# Mutating a helical minibinder against a cytochrome c domain

The target was a cytochrome c domain-containing protein from Betaproteobacteria.

Target sequence: MRIPILLAAALSVGAAHAADPVVGRTKANAACAVCHGPNGMSMVPNAPHLAGQPTIYLVEQLKNYRSGKRPHEVMGVIAKPLTDTEIEDLAAWYSSLQISVQVP

Starting minibinder: MREEIEAFVDRLEEAVAGMSAETRRLAREFRRAMFAAYRAAKTPEEKRRVRTLFRMFARQAPHVLRRGDEATRQWLRGAINLLAQ

This is the structural model for those sequences.
């Protein structure tokens, strides 16, 4: 009596994107830095600093700008063509930036 | 919109005339990038993007120019990159 070969069905789980802050920096320099600065420190009066912002917050806000759940004349236009991969890479870049606070 | 863009880039080049040679060169490059984006926009969505970016640059420029040569140069580089997207 031969036991049949165990077919271990490998469950194919779709590969999750591993966020890449180096790719995020390249995209940020091309599409974001004009307002948010090359290091996430705003260059203009009506754009916030992004340096050190939490990754989950950045991902959700970029998705909300893209979908229109968070309306904004400029950020809605900027976020609209962003892919999920680009959003994750951008968030990894900005959240990786070290900041310190000097109490006045 | 073409006339508004031309008036803006003329004023920008005048405003940077006393700045570094690199900043003046970037202002001329910005003119070229702005009109290239304007001419390339075909769909209503693409045209809206160009209009939104132009209005944003026009609002930002007085604040950036007051910060001086290095800030203006960094801003021009970022603006040119964004227009090339």
């Amino acid at each position: 009596m031969r036991i049949p070969i165990l077919l271990a069905a490998a469950l194919s789980v779709g590969a999750a994107h591993a966020a890449d802050p180096v790719v995020g920096r390249t995209k940020a320099n091309a599409a974001c830095a004009v307002c948010h600065g090359p290091n996430g420190m705003s260059m203009v009066p009506n754009a916030p600093h992004l340096a050190g912002q939490p990754t989950i917050y950045l991902v959700e806000q970029l998705k909300n700008y893209r979908s229109g759940k968070r309306p904004h004349e400029v950020m809605g236009v900027i976020a609209k063509p962003l892919t999920d991969t680009e959003i994750e890479d951008l968030a990894a870049w900005y959240s990786s930036l070290q900041i310190s606070v000097q109490v006045p | 919109m073409r006339e508004e863009i031309e008036a803006f880039v003329d004023r920008l080049e005048e405003a940077v005339a006393g700045m570094s040679a690199e900043t003046r060169r970037l202002a001329r490059e910005f003119r070229r990038a702005m009109f290239a984006a304007y001419r390339a926009a075909k769909t209503p969505e693409e045209k809206r993007r160009v209009r939104t970016l132009f209005r944003m640059f026009a609002r930002q420029a007085p604040h950036v120019l007051r910060r001086g040569d290095e800030a203006t140069r960094q801003w021009l580089r970022g603006a040119i990159n964004l227009l090339a997207q």

The starting design met the target mainly through its third and fourth helices. On helix 3, binder Arg49, Thr52 and Met56 lay along a patch formed by target Cys35, Glu73, Val74 and Val77, and binder Arg55 made a salt bridge with that glutamate. Farther along, binder Gln60, His63 and Arg67 met the target's Met43–Pro45 loop.

On helix 4, binder Gln74 touched target Met43, and binder Trp75 covered target Val34. Near the end of the chain, binder Asn81, Leu82 and Gln85 gathered around target Ala30.

All structures and binding changes here were computed from a model of each variant's interface, not measured. Each step mutated the incumbent, the best design so far, and mutations always refer to the binder.

## 1. R49L and Q60I

Binder Arg49 had rested on target Val77, and binder Gln60 on target Val44. Upon mutation of both, the complex was predicted to form far less readily, and the starting design stayed. The variant could not be placed reliably. Although both positions faced valines, their polar ends may have suited partly exposed sites better than branched hydrocarbons did.

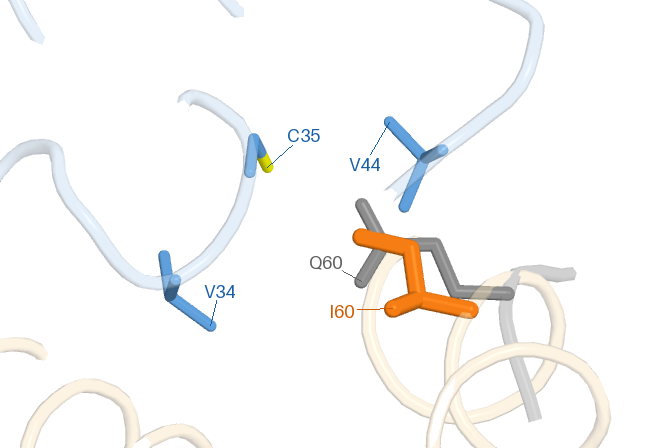
Q60I near target Val34, Cys35 and Val44, with the old side chain gray, the new one orange and target residues blue. Here and below, any dashes link polar atoms that lie close in one sampled model; some don't hold up in repeat predictions, and the text doesn't count them.

## 2. R67Q, Q74N, A79D and L82F

Binder Arg67 had hydrogen-bonded to the backbone of target Met43, a residue that binder Gln74 also touched. Binder Ala79 had grazed target Val34, while binder Leu82 lay against target Ala31 and Ile78 and shared a backbone hydrogen bond with target Ala30.

Checked in silico, the set looked like a severe downgrade and was dropped. No dependable binding arrangement emerged. A shorter reach toward the loop, a charge beside a valine or a crowding ring could each have contributed.

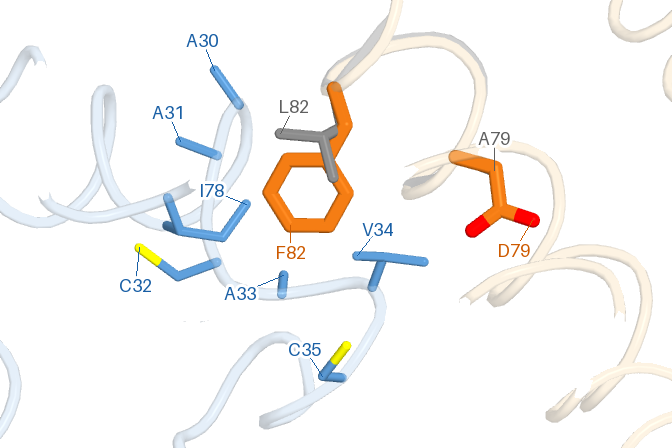
L82F and A79D, with the variant laid onto the earlier pose, near target Ala30, Ala31, Val34 and Ile78.

## 3. L53W, R59H, G78M and L82V

Binder Leu53 had brushed target Ile78, binder Arg59 target Val74, and binder Gly78 target Ala30 and Val34. Binder Leu82 had been seated against target Ala31 and Ile78. Taken as a whole, the variant was expected to bind far less tightly than the incumbent, which remained.

The binder adopted a different pose, with its Trp53 hydrogen-bonded to the backbone of target Glu73 and its Val82 against target Val74 and Val77. Its His59 and Met78 made only glancing contacts. Added bulk at positions 53 and 78 may have disfavored the original fit.

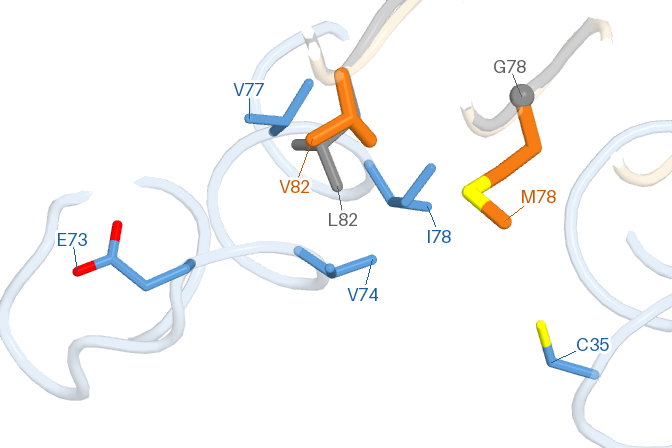
L82V and G78M, with the old binder laid onto the new pose, near target Cys35, Val74, Val77 and Ile78.

## 4. T52I and M56S

Binder Thr52 had contacted target Glu73, Val74 and Val77, and binder Met56 had reached target Cys35 and Val74. Set against the incumbent, the variant showed superior predicted binding, and both mutations were carried forward.

Ile52 kept the same partners, while Ser56 only skimmed target Val74. Isoleucine retains threonine's branching but replaces the hydroxyl with hydrocarbon, which plausibly suited the two valines. Shrinking position 56 might also have eased the fit, so neither mutation could take sole credit.

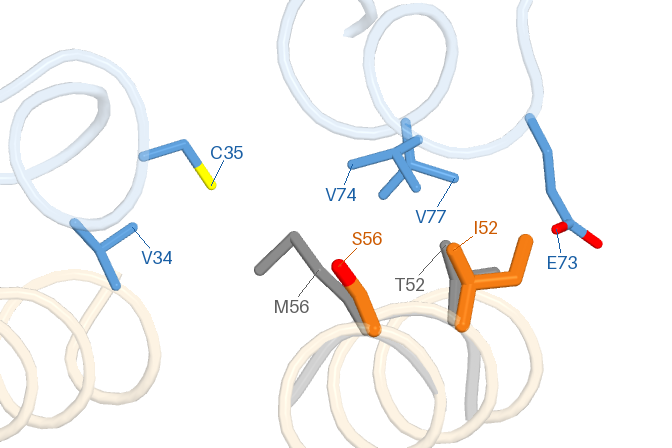
T52I and M56S near target Cys35, Glu73, Val74 and Val77.

## 5. R49M

Binder Arg49 had leaned on target Val77. Upon its mutation to methionine, the modelled complex formed less readily, so arginine stayed. Met49 still touched the valine, and the contacts did not explain the decline. Together with step 1, this hinted that arginine's charge or length mattered.

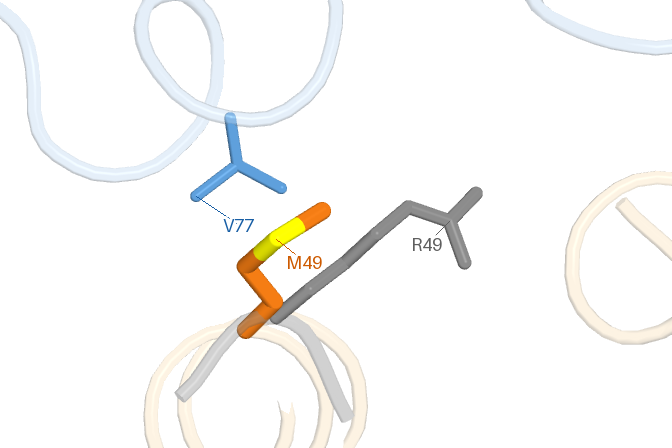
R49M beside target Val77.

## 6. W75F

Binder Trp75 had covered target Val34. Checked in silico, phenylalanine looked like a downgrade and was not kept. Phe75 met the same valine, but its smaller ring probably buried less surface, and it lacked tryptophan's hydrogen-bond donor.

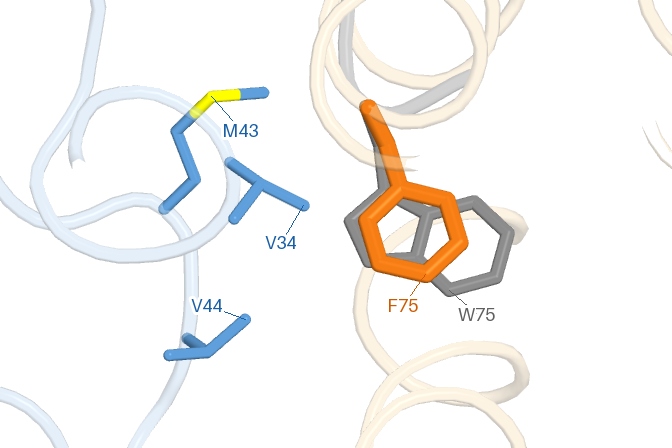
W75F near target Val34, Met43 and Val44.

## 7. L82D

Binder Leu82 had nestled against target Ala31 and Ile78, its backbone bonded to that of target Ala30. Taken alone, L82D was predicted to bind far less tightly than the incumbent and was discarded.

The variant had no trustworthy placement. Aspartate resembles leucine in shape, but burying its charge against nonpolar side chains is costly, which likely undid this anchor.

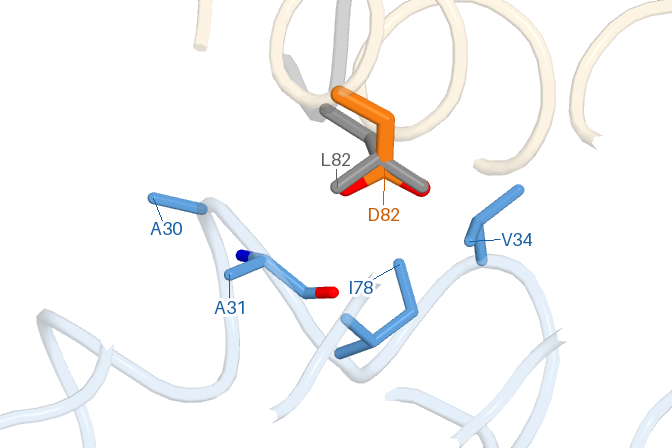
L82D near target Ala30, Ala31, Val34 and Ile78.

## 8. Y38H, Q60N, A71P and T72F

Binder Gln60 had contacted target Val44, and binder Ala71 had grazed target Met43. Binder Tyr38, on helix 2, and Thr72, on helix 4, had no lasting target contact. Compared with the incumbent, the variant had superior computed binding, and all four mutations were retained.

Asn60 and Pro71 kept their predecessors' contacts, and His38 and Phe72 stayed off the interface. Elsewhere, binder Trp75 gained a hydrogen bond to the backbone of target Val34. The shorter amide or the proline early in helix 4 may have adjusted the seating, but no mutation was isolated.

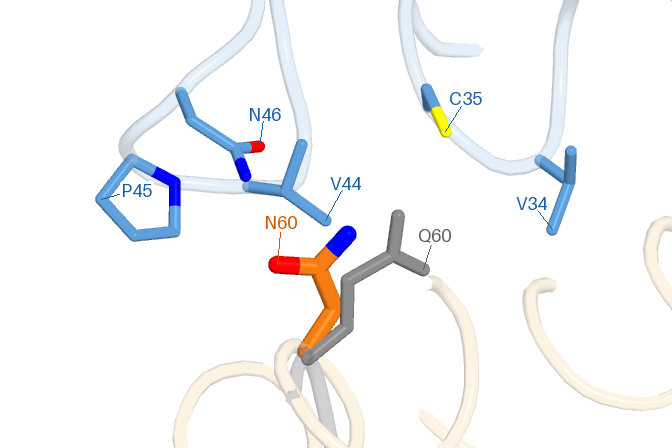
Q60N near target Val34, Cys35, Val44, Pro45 and Asn46.

## 9. L53I

Binder Leu53 had lightly touched target Val77 and Ile78. Upon L53I, the complex was predicted to form more readily, and this variant became the incumbent.

Ile53 itself had no persistent target contact, but binder Phe57, one helical turn away, now rested on target Val34. Moving the side chain's branch point apparently helped indirectly, perhaps by repacking its neighbors.

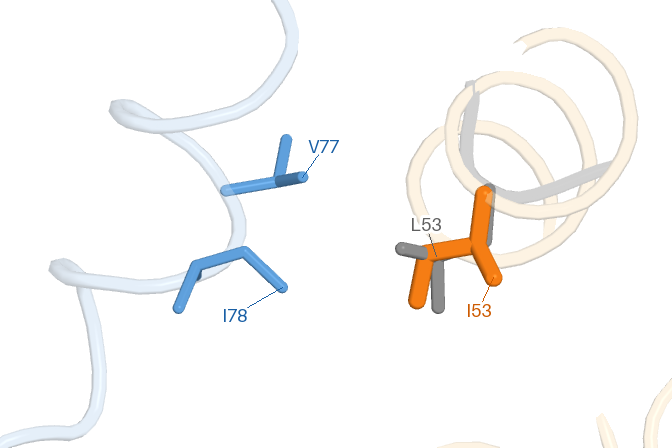
L53I near target Val77 and Ile78.

## 10. I52T and V64Y

Binder Ile52 had lain against target Glu73, Val74 and Val77, and binder Val64 against target Met43. In silico, the pair looked like a downgrade, and the incumbent stood.

Thr52 kept the same partners. Tyr64 contacted target Met43 and Val44 and hydrogen-bonded to the backbone of target Val34, while binder Trp75 lost its bond there. Binder Arg49, His63 and Arg67 also gained contacts. Competition with the tryptophan, or restored polarity at position 52, may have outweighed those gains.

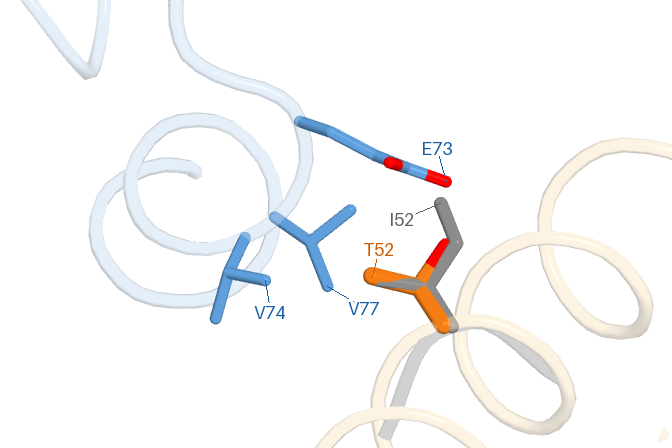
I52T near target Glu73, Val74 and Val77.

## 11. F35L

Binder Phe35, on helix 2, had made no consistent contact with the target. Taken alone, F35L was expected to bind about as tightly as the incumbent and was not adopted. Leu35 likewise stayed off the interface, and the fold presumably tolerated either hydrophobic residue.

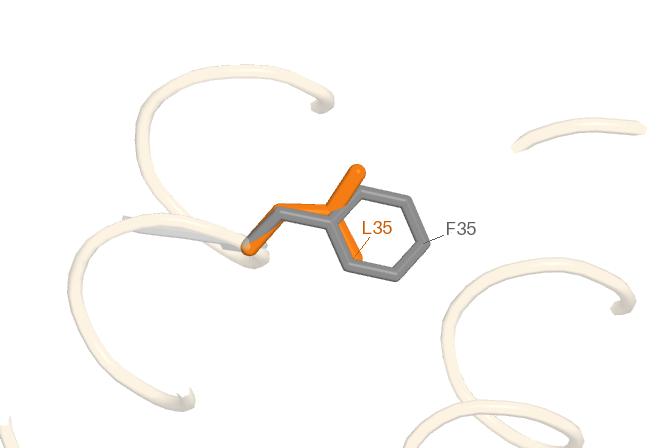
F35L, with no target residue close enough to be drawn.

## 12. A79W

Binder Ala79 had only brushed target Val34. Set against the incumbent, the tryptophan variant showed far inferior predicted binding, so alanine remained.

Trp79 made fuller contact with the valine, but binder Phe57 lost its own. Binder Asn81 also lost contact with target Ala30, and binder Leu82 lost its backbone hydrogen bond there. The large ring probably wedged the end of helix 4 away.

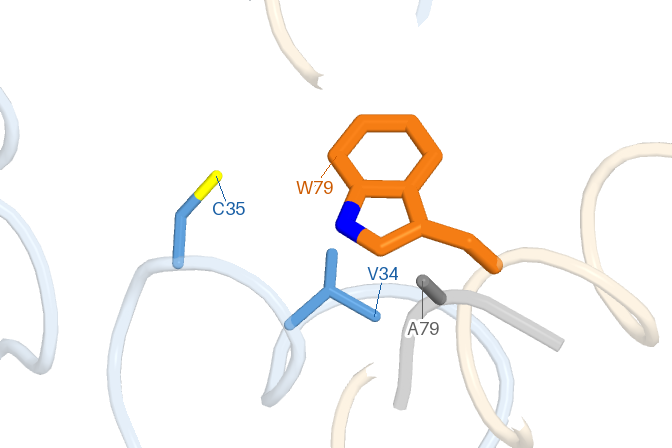
A79W near target Val34 and Cys35.

## 13. R48I and N60R

Binder Arg48 had skimmed target Val77, and binder Asn60 had rested on target Val44. Upon the double mutation, the modelled complex formed far less readily, and both changes were dropped.

Ile48 made no regular target contact. Arg60 touched target Cys35 and Val44 and hydrogen-bonded to the backbone of target Pro45. Accommodating a long, charged side chain may have cost more than these contacts returned, though R48I could have contributed.

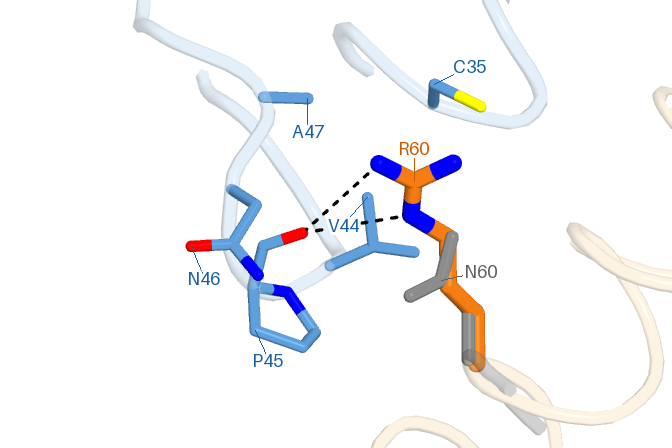
N60R near target Cys35, Val44, Pro45 and Asn46.

## 14. E45D and R59E

Binder Glu45 had just reached target Lys80, and binder Arg59 had grazed target Asn46 and Val74. Checked in silico, the pair looked like a wash, and the incumbent stayed.

Asp45 lost its faint contact, Glu59 brushed only target Asn46, and binder Arg49 regained target Val77. Tolerance of even a charge reversal suggested that these peripheral positions contributed little.

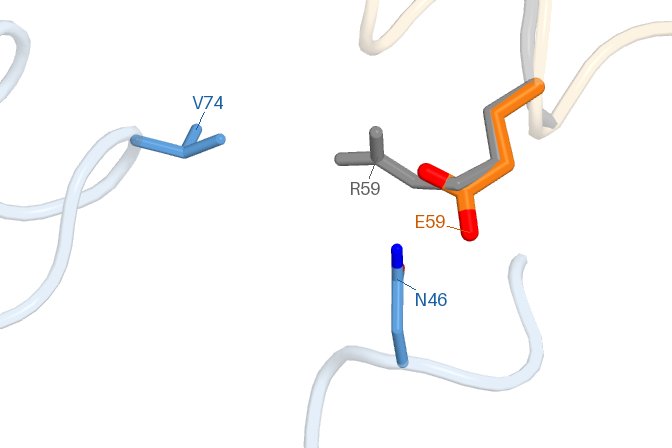
R59E near target Asn46 and Val74.

## 15. G78A

Binder Gly78 had made slight contact with target Ala30 and Val34. On its own, G78A was predicted to bind about as tightly as the incumbent and was not carried forward. The new alanine settled against target Ala33 and Val34, so there seemed to be room for a methyl group but little reward for it.

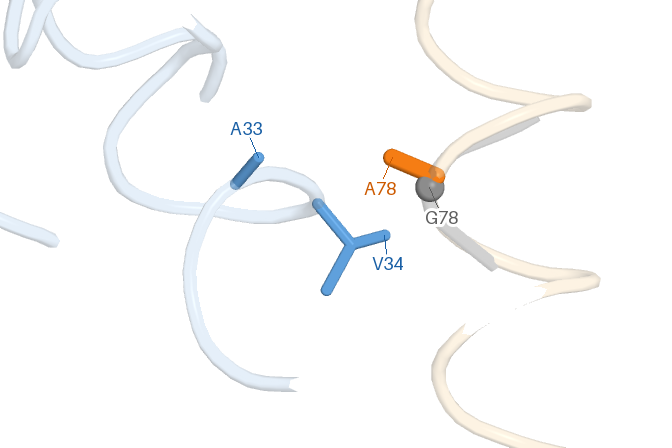
G78A near target Ala33 and Val34.

## 16. I52V, R55K, H63I and W75I

Binder Ile52 had contacted target Glu73, Val74 and Val77, with binder Arg55 salt-bridged to the glutamate. Binder His63 had lain on target Pro45, and binder Trp75 had covered and hydrogen-bonded to target Val34. Against the incumbent, the variant's computed binding was far inferior, and it was rejected.

Val52 and Lys55 no longer engaged target Glu73, while Ile63 still met target Pro45. Ile75 touched target Val34 and Met43 without the hydrogen bond. Binder Phe57 lost its contact, although binder Arg49 and Gln74 gained some. Losing the salt bridge and the indole ring probably hurt, the latter consistent with step 6.

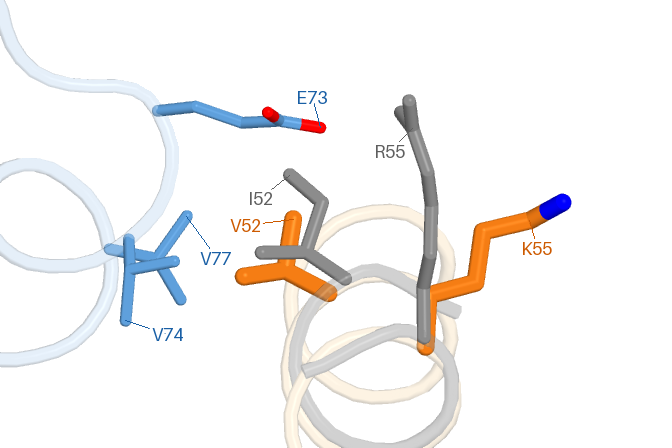
I52V and R55K near target Glu73, Val74 and Val77.

## The final design and what the target favored

The best design came from step 9 and carried Y38H, T52I, L53I, M56S, Q60N, A71P and T72F. Its interface was modelled with confidence, and its predicted binding was far better than the start's.

Final sequence: MREEIEAFVDRLEEAVAGMSAETRRLAREFRRAMFAAHRAAKTPEEKRRVRIIFRSFARNAPHVLRRGDEPFRQWLRGAINLLAQ

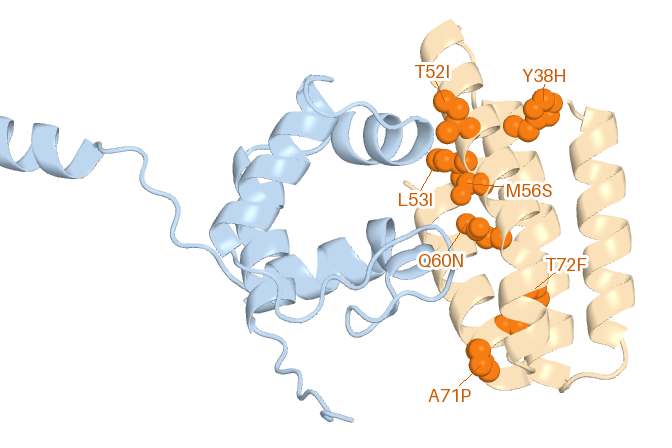
The whole final complex, with the target pale blue, the binder pale orange and side chains that differ from the start as orange spheres.

The predictions favored nonpolar side chains against the target's helices: binder Leu82 on target Ala31 and Ile78, binder Trp75 and Phe57 on target Val34, and binder Ile52, introduced with Ser56, on target Val74 and Val77. Isoleucine was preferred to leucine at binder position 53. Along the target loop, binder Val64, Asn60 and His63 met target Met43, Val44 and Pro45, respectively.

Polar contacts completed the favored interface. Binder Arg55 paired with target Glu73, and binder Gln85 with target Lys27. Binder Arg67, Trp75, Asn81 and Leu82 hydrogen-bonded to the target backbone at Met43, Val34, Asn29 and Ala30, respectively.

On the binder, the predictions favored keeping arginine at 49, tryptophan at 75, leucine at 82, small residues at 78 and 79 and, less certainly, a compact amide at 60. They most clearly disfavored a negative charge at 82 and a bulky ring at 79.